Substitutions in a minibinder against a Brevibacterium TlpA family protein

The target was a TlpA disulfide reductase family protein from Brevibacterium.

Target sequence: MKLAGQTTSGDSFDLHDWHGSPVVLNLWYAACPPCREEAPDLQKSYESFREERVRFLGINVRDQAAASDAFTRHFGITYPSMLDNEGRAVSALSGLLPPQAVPSTVVLDSNGRPAARVVGIVDRSTLDGLITDVLDEETR

Starting binder, 76 residues: MKIKTLTKELKDGTIVTASVYEGESPSGKIYLSLVFRPSKPSPLFRKIKIPPLPNAKTFEEAEEIAKKVLEELAKQ

Predicted starting complex, target first:
Amino acid sequence: MKLAGQTTSGDSFDLHDWHGSPVVLNLWYAACPPCREEAPDLQKSYESFREERVRFLGINVRDQAAASDAFTRHFGITYPSMLDNEGRAVSALSGLLPPQAVPSTVVLDSNGRPAARVVGIVDRSTLDGLITDVLDEETR
Amino acid sequence: MKIKTLTKELKDGTIVTASVYEGESPSGKIYLSLVFRPSKPSPLFRKIKIPPLPNAKTFEEAEEIAKKVLEELAKQ
């Protein structure tokens, strides 16, 4: 999987630099009701793996920076997001996260390969289990 | 909570498991979600074509979407 760009805070990122860590990608936008329902669980899952070097990236598919930042501030989201209203990230993900499947979550293994895809709301128990499974496979 | 699991073998021998969930959100709303997971890394898992159907409103509709996604993965 190849994806690089800037977060809404202005930081540069490249998924290639995140090899060695599982990556959680989450497609969302601010006015999406099910995105709001899952946001607390996504943040709790992120916090649960703080010591395990698991990366999270939100991919906002519709908003400008102001709405994206208001959402993440409101829900206390501390992992980075990128804006993708021009479709570069969706294009790079080529069928893993189609724009109409919001919210969607992809878990990449530490080599950037898709290990799971979730369409719709993901809860903490499901996401924690997926991440744990990927981490366990990589310590074998 | 309702959970159903479906499986399909891809052309490269990878087995994809689709789990269909019906659960309740913290606000009390019923939600549907689909989880797809390959038995091993596979380039065929990366190219998923989802049918242009309305979002599933029932567990049975979510099962049908999951079946269609598995069929599309297997056709690659």

All structures and effects on binding were computed from models of the interface, and none was measured.

Step 1. Y21F, in the binder's second strand, was predicted to be harmless, and the starting design remained the current lead. The tyrosine had only grazed target T126, and the phenylalanine made no lasting contact, so the hydroxyl apparently contributed little.

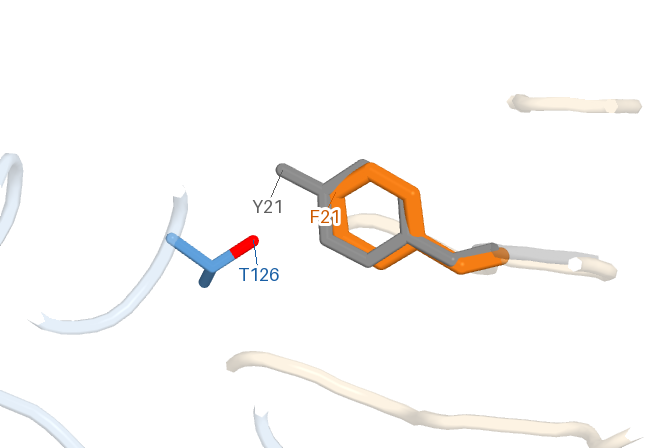
Binder Y21F near target T126, with the old side chain gray, the new one orange and target residues blue. The close-ups each come from a single predicted structure, whose polar contacts are dashed; the discussion ignores those that don't recur across predictions.

Step 2. Y31E with L32A, both in the third strand, was predicted to weaken binding and was dropped. Binder Y31 had packed against target I121 and hydrogen-bonded to target D123. Glutamate kept only the packing, plausibly because an acid is a poor partner for aspartate. Binder A32 gained a backbone hydrogen bond with target I121, but binder S33 lost its bond to that residue, and binder S25 and S27 lost theirs to target E37.

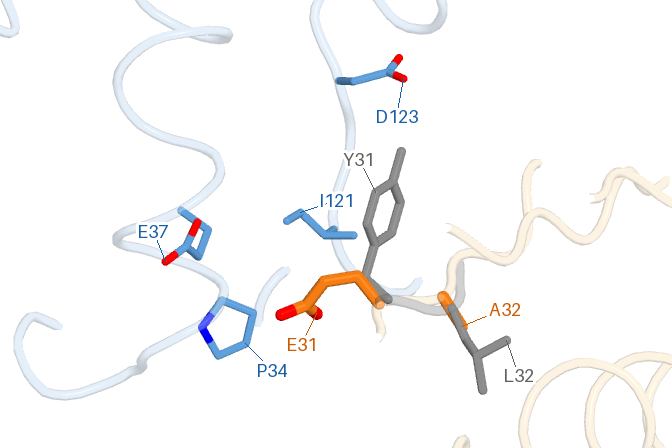
Binder Y31E and L32A with target P34, E37, I121 and D123.

Step 3. S27N, F36N, R37Y and I48F together were computed to be strongly unfavorable and were discarded. In the third strand, binder R37 had hydrogen-bonded to the backbone of target A115 and formed a salt bridge with target E137. Tyrosine replaced these bonds with packing on target A116, L130 and D133. Binder N36 added contacts with target R117, but in the loops F48 loosened from that arginine and N27 let go of target E37. The pose shifted, and no single cause could be isolated.

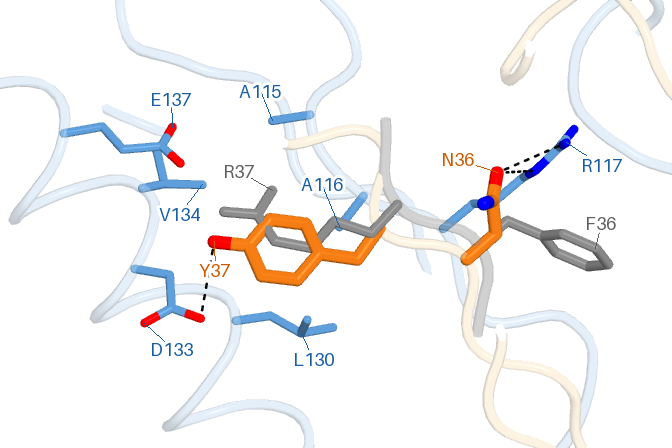
Binder R37Y and F36N with target A115, A116, R117, L130, D133, V134 and E137.

Step 4. Y21F, S25D, P26K and R46N were jointly predicted to strengthen binding, and this variant became the current lead. In the first helix, binder position 46 moved its packing from target L96 to P114. Binder D25 traded a hydrogen bond with target E37 for packing that brought like charges close, and binder S27 lost its bond there too. Binder K26 and F21 barely reached the target. These contacts did not explain the gain.

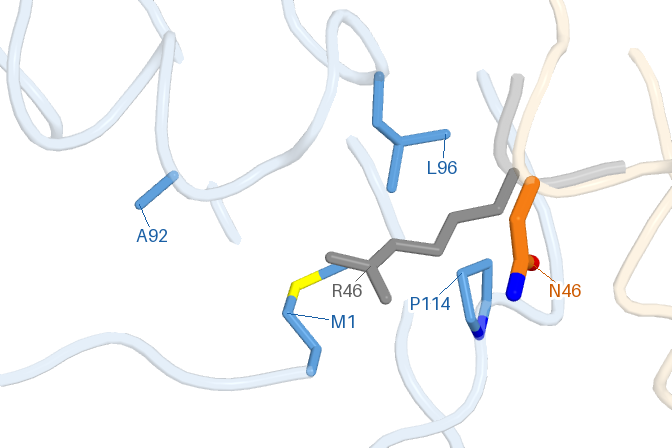
Binder R46N with target M1, A92, L96 and P114.

Step 5. The pair K29E and P54N was computed to be favorable and was carried into the current lead. Binder position 29, in the third strand, had no stable contact before or after, and loop residue N54 only brushed target Q100. The benefit may have been indirect, since binder F45 gained a backbone hydrogen bond to target R117 and binder N46 now packed on target L96.

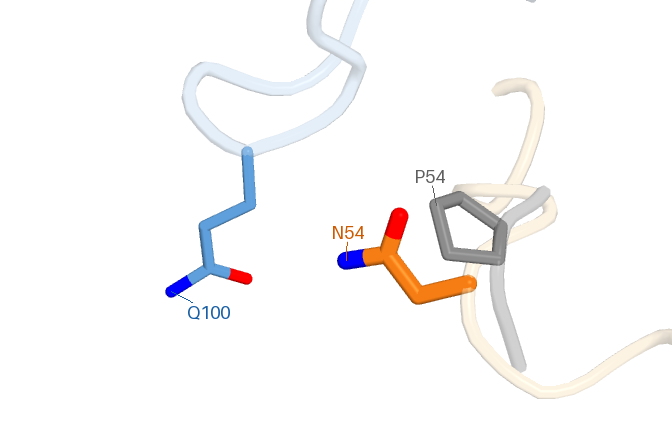
Binder P54N near target Q100.

Step 6. D25T, in the second strand, was predicted to leave binding about unchanged and was not kept. Threonine preserved the packing on target E37 without the like charge, while binder N46 slipped off target L96. The neighboring acids had apparently cost little.

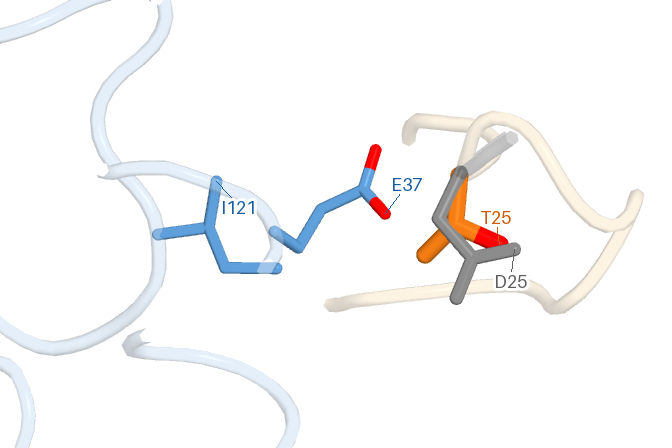
Binder D25T with target E37 and I121.

Step 7. K26W, L34F, F36M and I48M were predicted to weaken binding greatly, so the current lead stood. In that lead, binder loop residue K26 had come to hold target E37 through a salt bridge and a backbone hydrogen bond. Tryptophan made neither and rested on target P33. Binder F34 and M36 kept their backbone pairing with target V119 and R117, but M48 lost its backbone bond to the latter. As the pose shifted, binder R37 and P38 also released target A115.

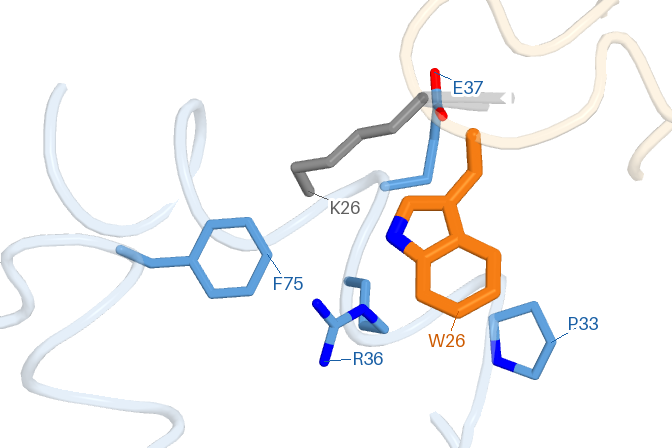
Binder K26W with target P33, R36, E37 and F75, the old binder laid onto the new pose.

Step 8. The combination of L34I, R37S, F45Q and L53K was computed to be highly unfavorable and was rejected. The variant could not be placed reliably on the target, leaving its contacts unknown. It removed the binder arginine that paired with target E137, the phenylalanine that lay against target P114 and R117, and the loop leucine that covered target V119. Losing both a charge pair and nonpolar packing may have been too much.

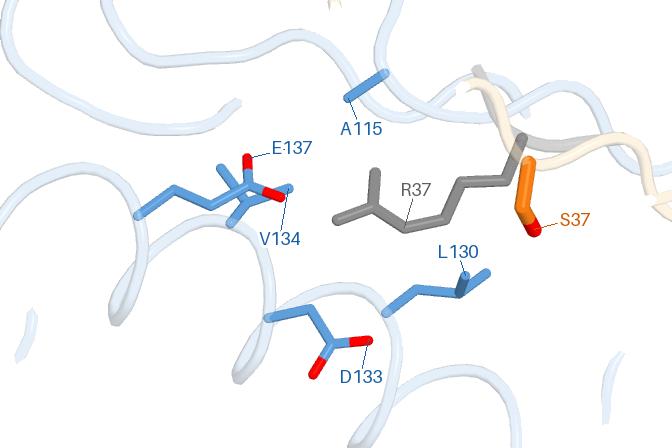
Binder R37S with target A115, L130, D133, V134 and E137, the variant laid onto the earlier design's pose.

Step 9. V35I with R37P, both in the third strand, was predicted to be very harmful and was set aside. Binder I35 kept the valine's packing on target V118 and L130 and also reached T126. Binder P37, however, lost the bonds to target A115 and E137, and the pose moved. Loss of the arginine seemed the likelier cause, and proline, lacking a backbone NH, may also have strained the strand.

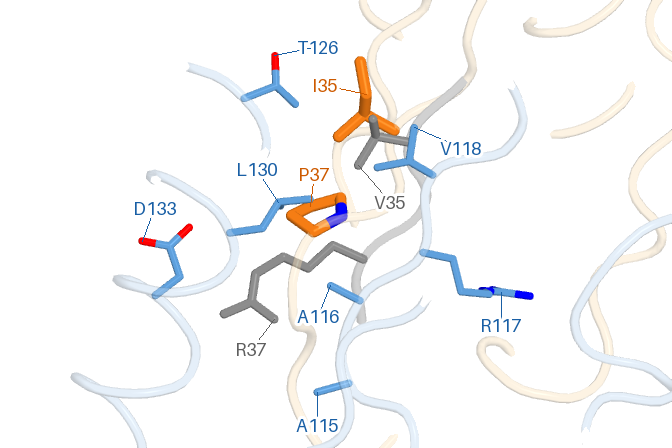
Binder V35I and R37P with target A115, A116, R117, V118, T126, L130 and D133.

Step 10. K26N, L34V, P41Q and P51Y together were predicted to weaken binding sharply, and none was retained. Binder Q41 still packed on target R113 and added a hydrogen bond to target D109, while V34 kept its backbone pairing. But binder N26 lost target E37, Y51 found no lasting partner, and F45 lost its backbone bond to target R117 in a displaced pose. The new polar contact evidently did not compensate.

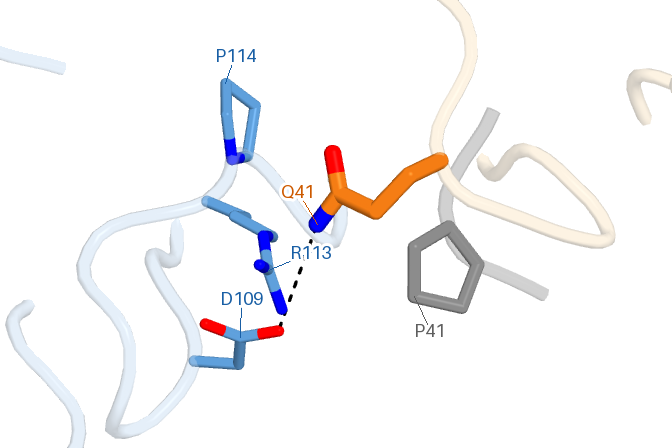
Binder P41Q with target D109, R113 and P114.

Step 11. S33L, R37Y, P41Q and L53Y were computed to be strongly unfavorable and were abandoned. Binder S33, in the third strand, had sat against target G120 and hydrogen-bonded to the backbone of target I121, which a leucine side chain cannot do. The binder docked differently, with Y37 on target P98, Y53 on target G95, and Q41 bonded to the backbone of target V119 and I121.

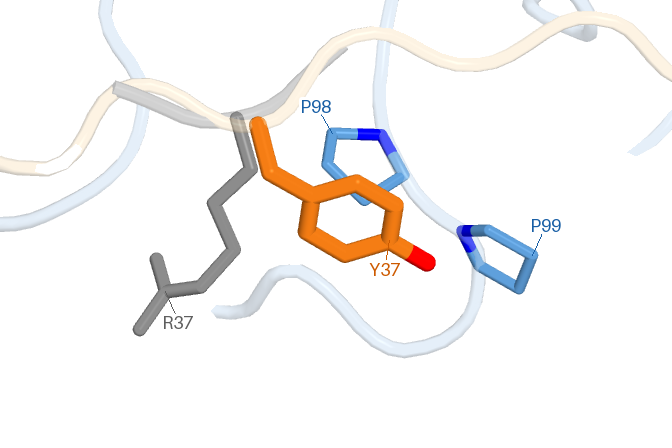
Binder R37Y with target P98 and P99, the old binder laid onto the new pose.

Step 12. S33Q with N46L was predicted to be very harmful, leaving the current lead in place. Binder Q33 still bonded to the backbone of target I121 and reached target V118 and D123, but no longer packed on G120. Binder L46 left target L96 and P114, and binder I48 and I50 lost their contacts with target R117 as the pose shifted. Together with step 11, this suggested little room at binder position 33, although neither substitution there was tested alone.

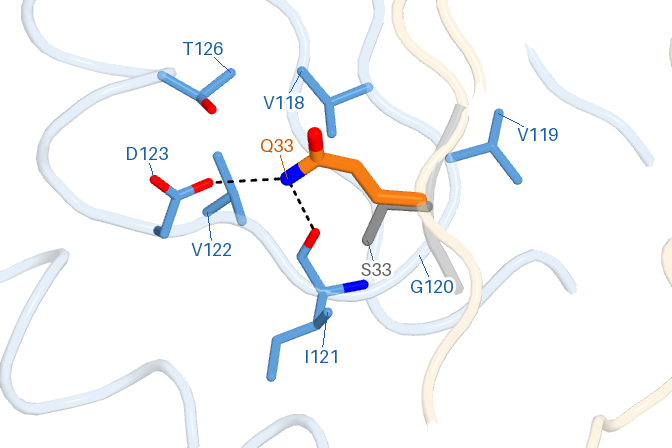
Binder S33Q with target V118, V119, G120, I121, V122, D123 and T126.

Step 13. M1N, L34Y, K49L and I50V were computed to be neutral overall and were not adopted. Binder Y34 kept its backbone bond with target V119 and added packing there. In the loop, binder V50 lost target R117 and V119, while L49 took up packing on R117, so gains and losses may have offset. Binder N1 had no persistent contact.

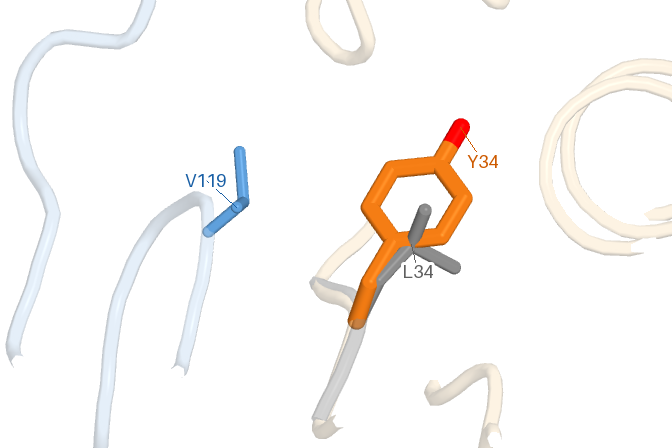
Binder L34Y with target V119.

Step 14. L73G, in the second helix, was predicted to be helpful and joined the current lead. Neither residue made a stable contact with the target, so the effect was presumably indirect. Binder R37 gained a salt bridge with target D133, and binder I50 moved from target V119 to P98, while F45 and N46 lost packing on target P114 and L96, respectively. The contacts did not show why a glycine, which usually destabilizes helices, had this effect.

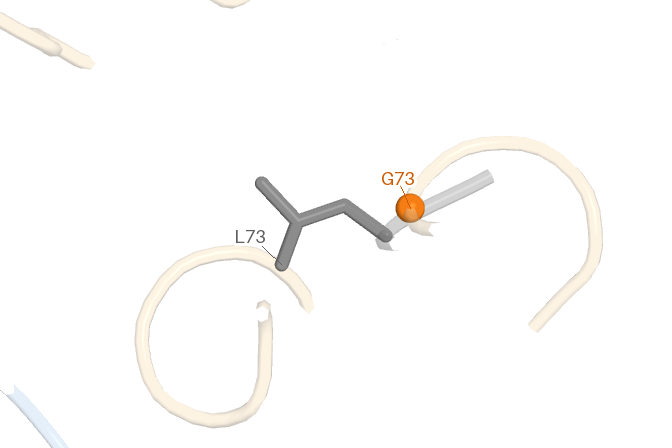
Binder L73G, with no target residue close enough to be drawn.

Step 15. F21Y, E22Q, D25T and K26E were predicted to be harmless, and the current lead was unchanged. Binder Y21 packed on target T126, Q22 made no lasting contact, and T25 still lay against target E37. Binder E26 lost the salt bridge to that glutamate but kept the backbone hydrogen bond. Since W26 and N26 had lost both, the backbone bond may have mattered more than the charge.

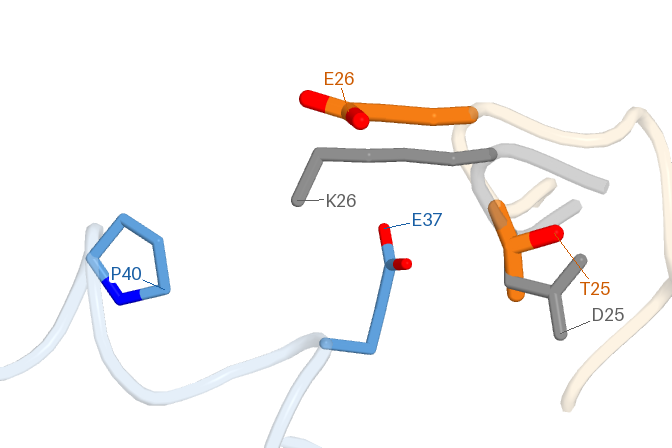
Binder D25T and K26E with target E37 and P40.

Step 16. Y31F, L34G, F36W and R37Q, all in the third strand, were predicted to weaken binding severely and were discarded. The strand paired differently, with binder G34 bonding to target R117 instead of V119, and W36 to both. Binder F31 moved from target I121 to R113 and P114, and binder Q37 lay on target V119, without the salt bridges to D133 and E137. Those bridges may have helped fix the strand's register.

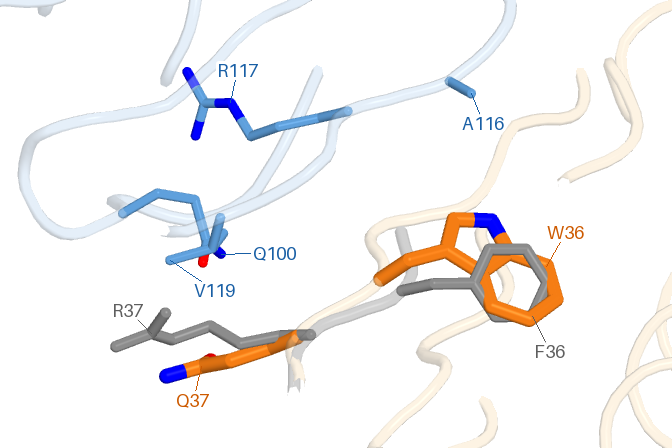
Binder R37Q and F36W with target Q100, A116, R117 and V119, the old binder laid onto the new pose.

The best design was the lead from step 14, carrying Y21F, S25D, P26K, K29E, R46N, P54N and L73G. It was predicted to bind far more strongly than the starting design, with a confidently modelled interface.

Final binder: MKIKTLTKELKDGTIVTASVFEGEDKSGEIYLSLVFRPSKPSPLFNKIKIPPLNNAKTFEEAEEIAKKVLEEGAKQ

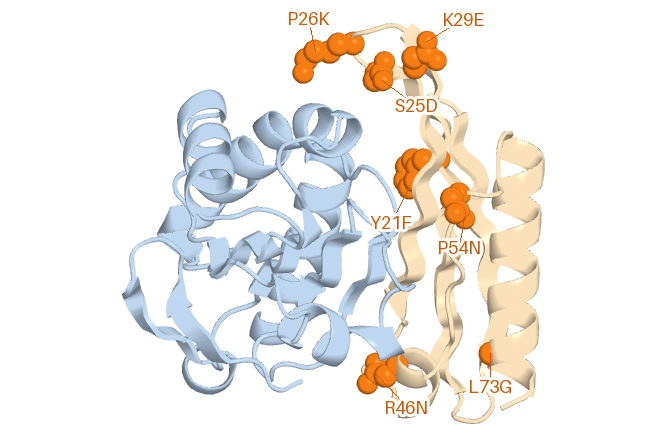
The final complex, with the target pale blue, the binder pale orange and side chains that differ from the start as orange spheres.

For this target, the predictions favored a binder strand paired along target A115 to I121, with backbone bonds from binder L34 to target V119 and from binder F36 to target R117. Along that strand they favored an aromatic Y31 against target I121, a small polar S33 beside target G120, a nonpolar V35 on target V118 and L130, and a long, positive R37 reaching target D133 and E137. Binder position 34 accepted tyrosine in one combination.

Around the strand, the favored design placed binder P38 on target A115, P41 on target R113 and N46 on target P114. Binder F45, I48 and I50 held target R117, while the nonpolar I50, P52 and L53 covered target P98 and V119. Near target E37, a backbone bond from binder position 26 appeared more useful than any particular charge.

The predictions argued against replacing binder R37 or F36, enlarging S33 or putting an acid at binder position 31, although each of these changes was seen only alongside others. They favored preserving the strand pairing and overall pose, since added contacts never made up for a displaced binder.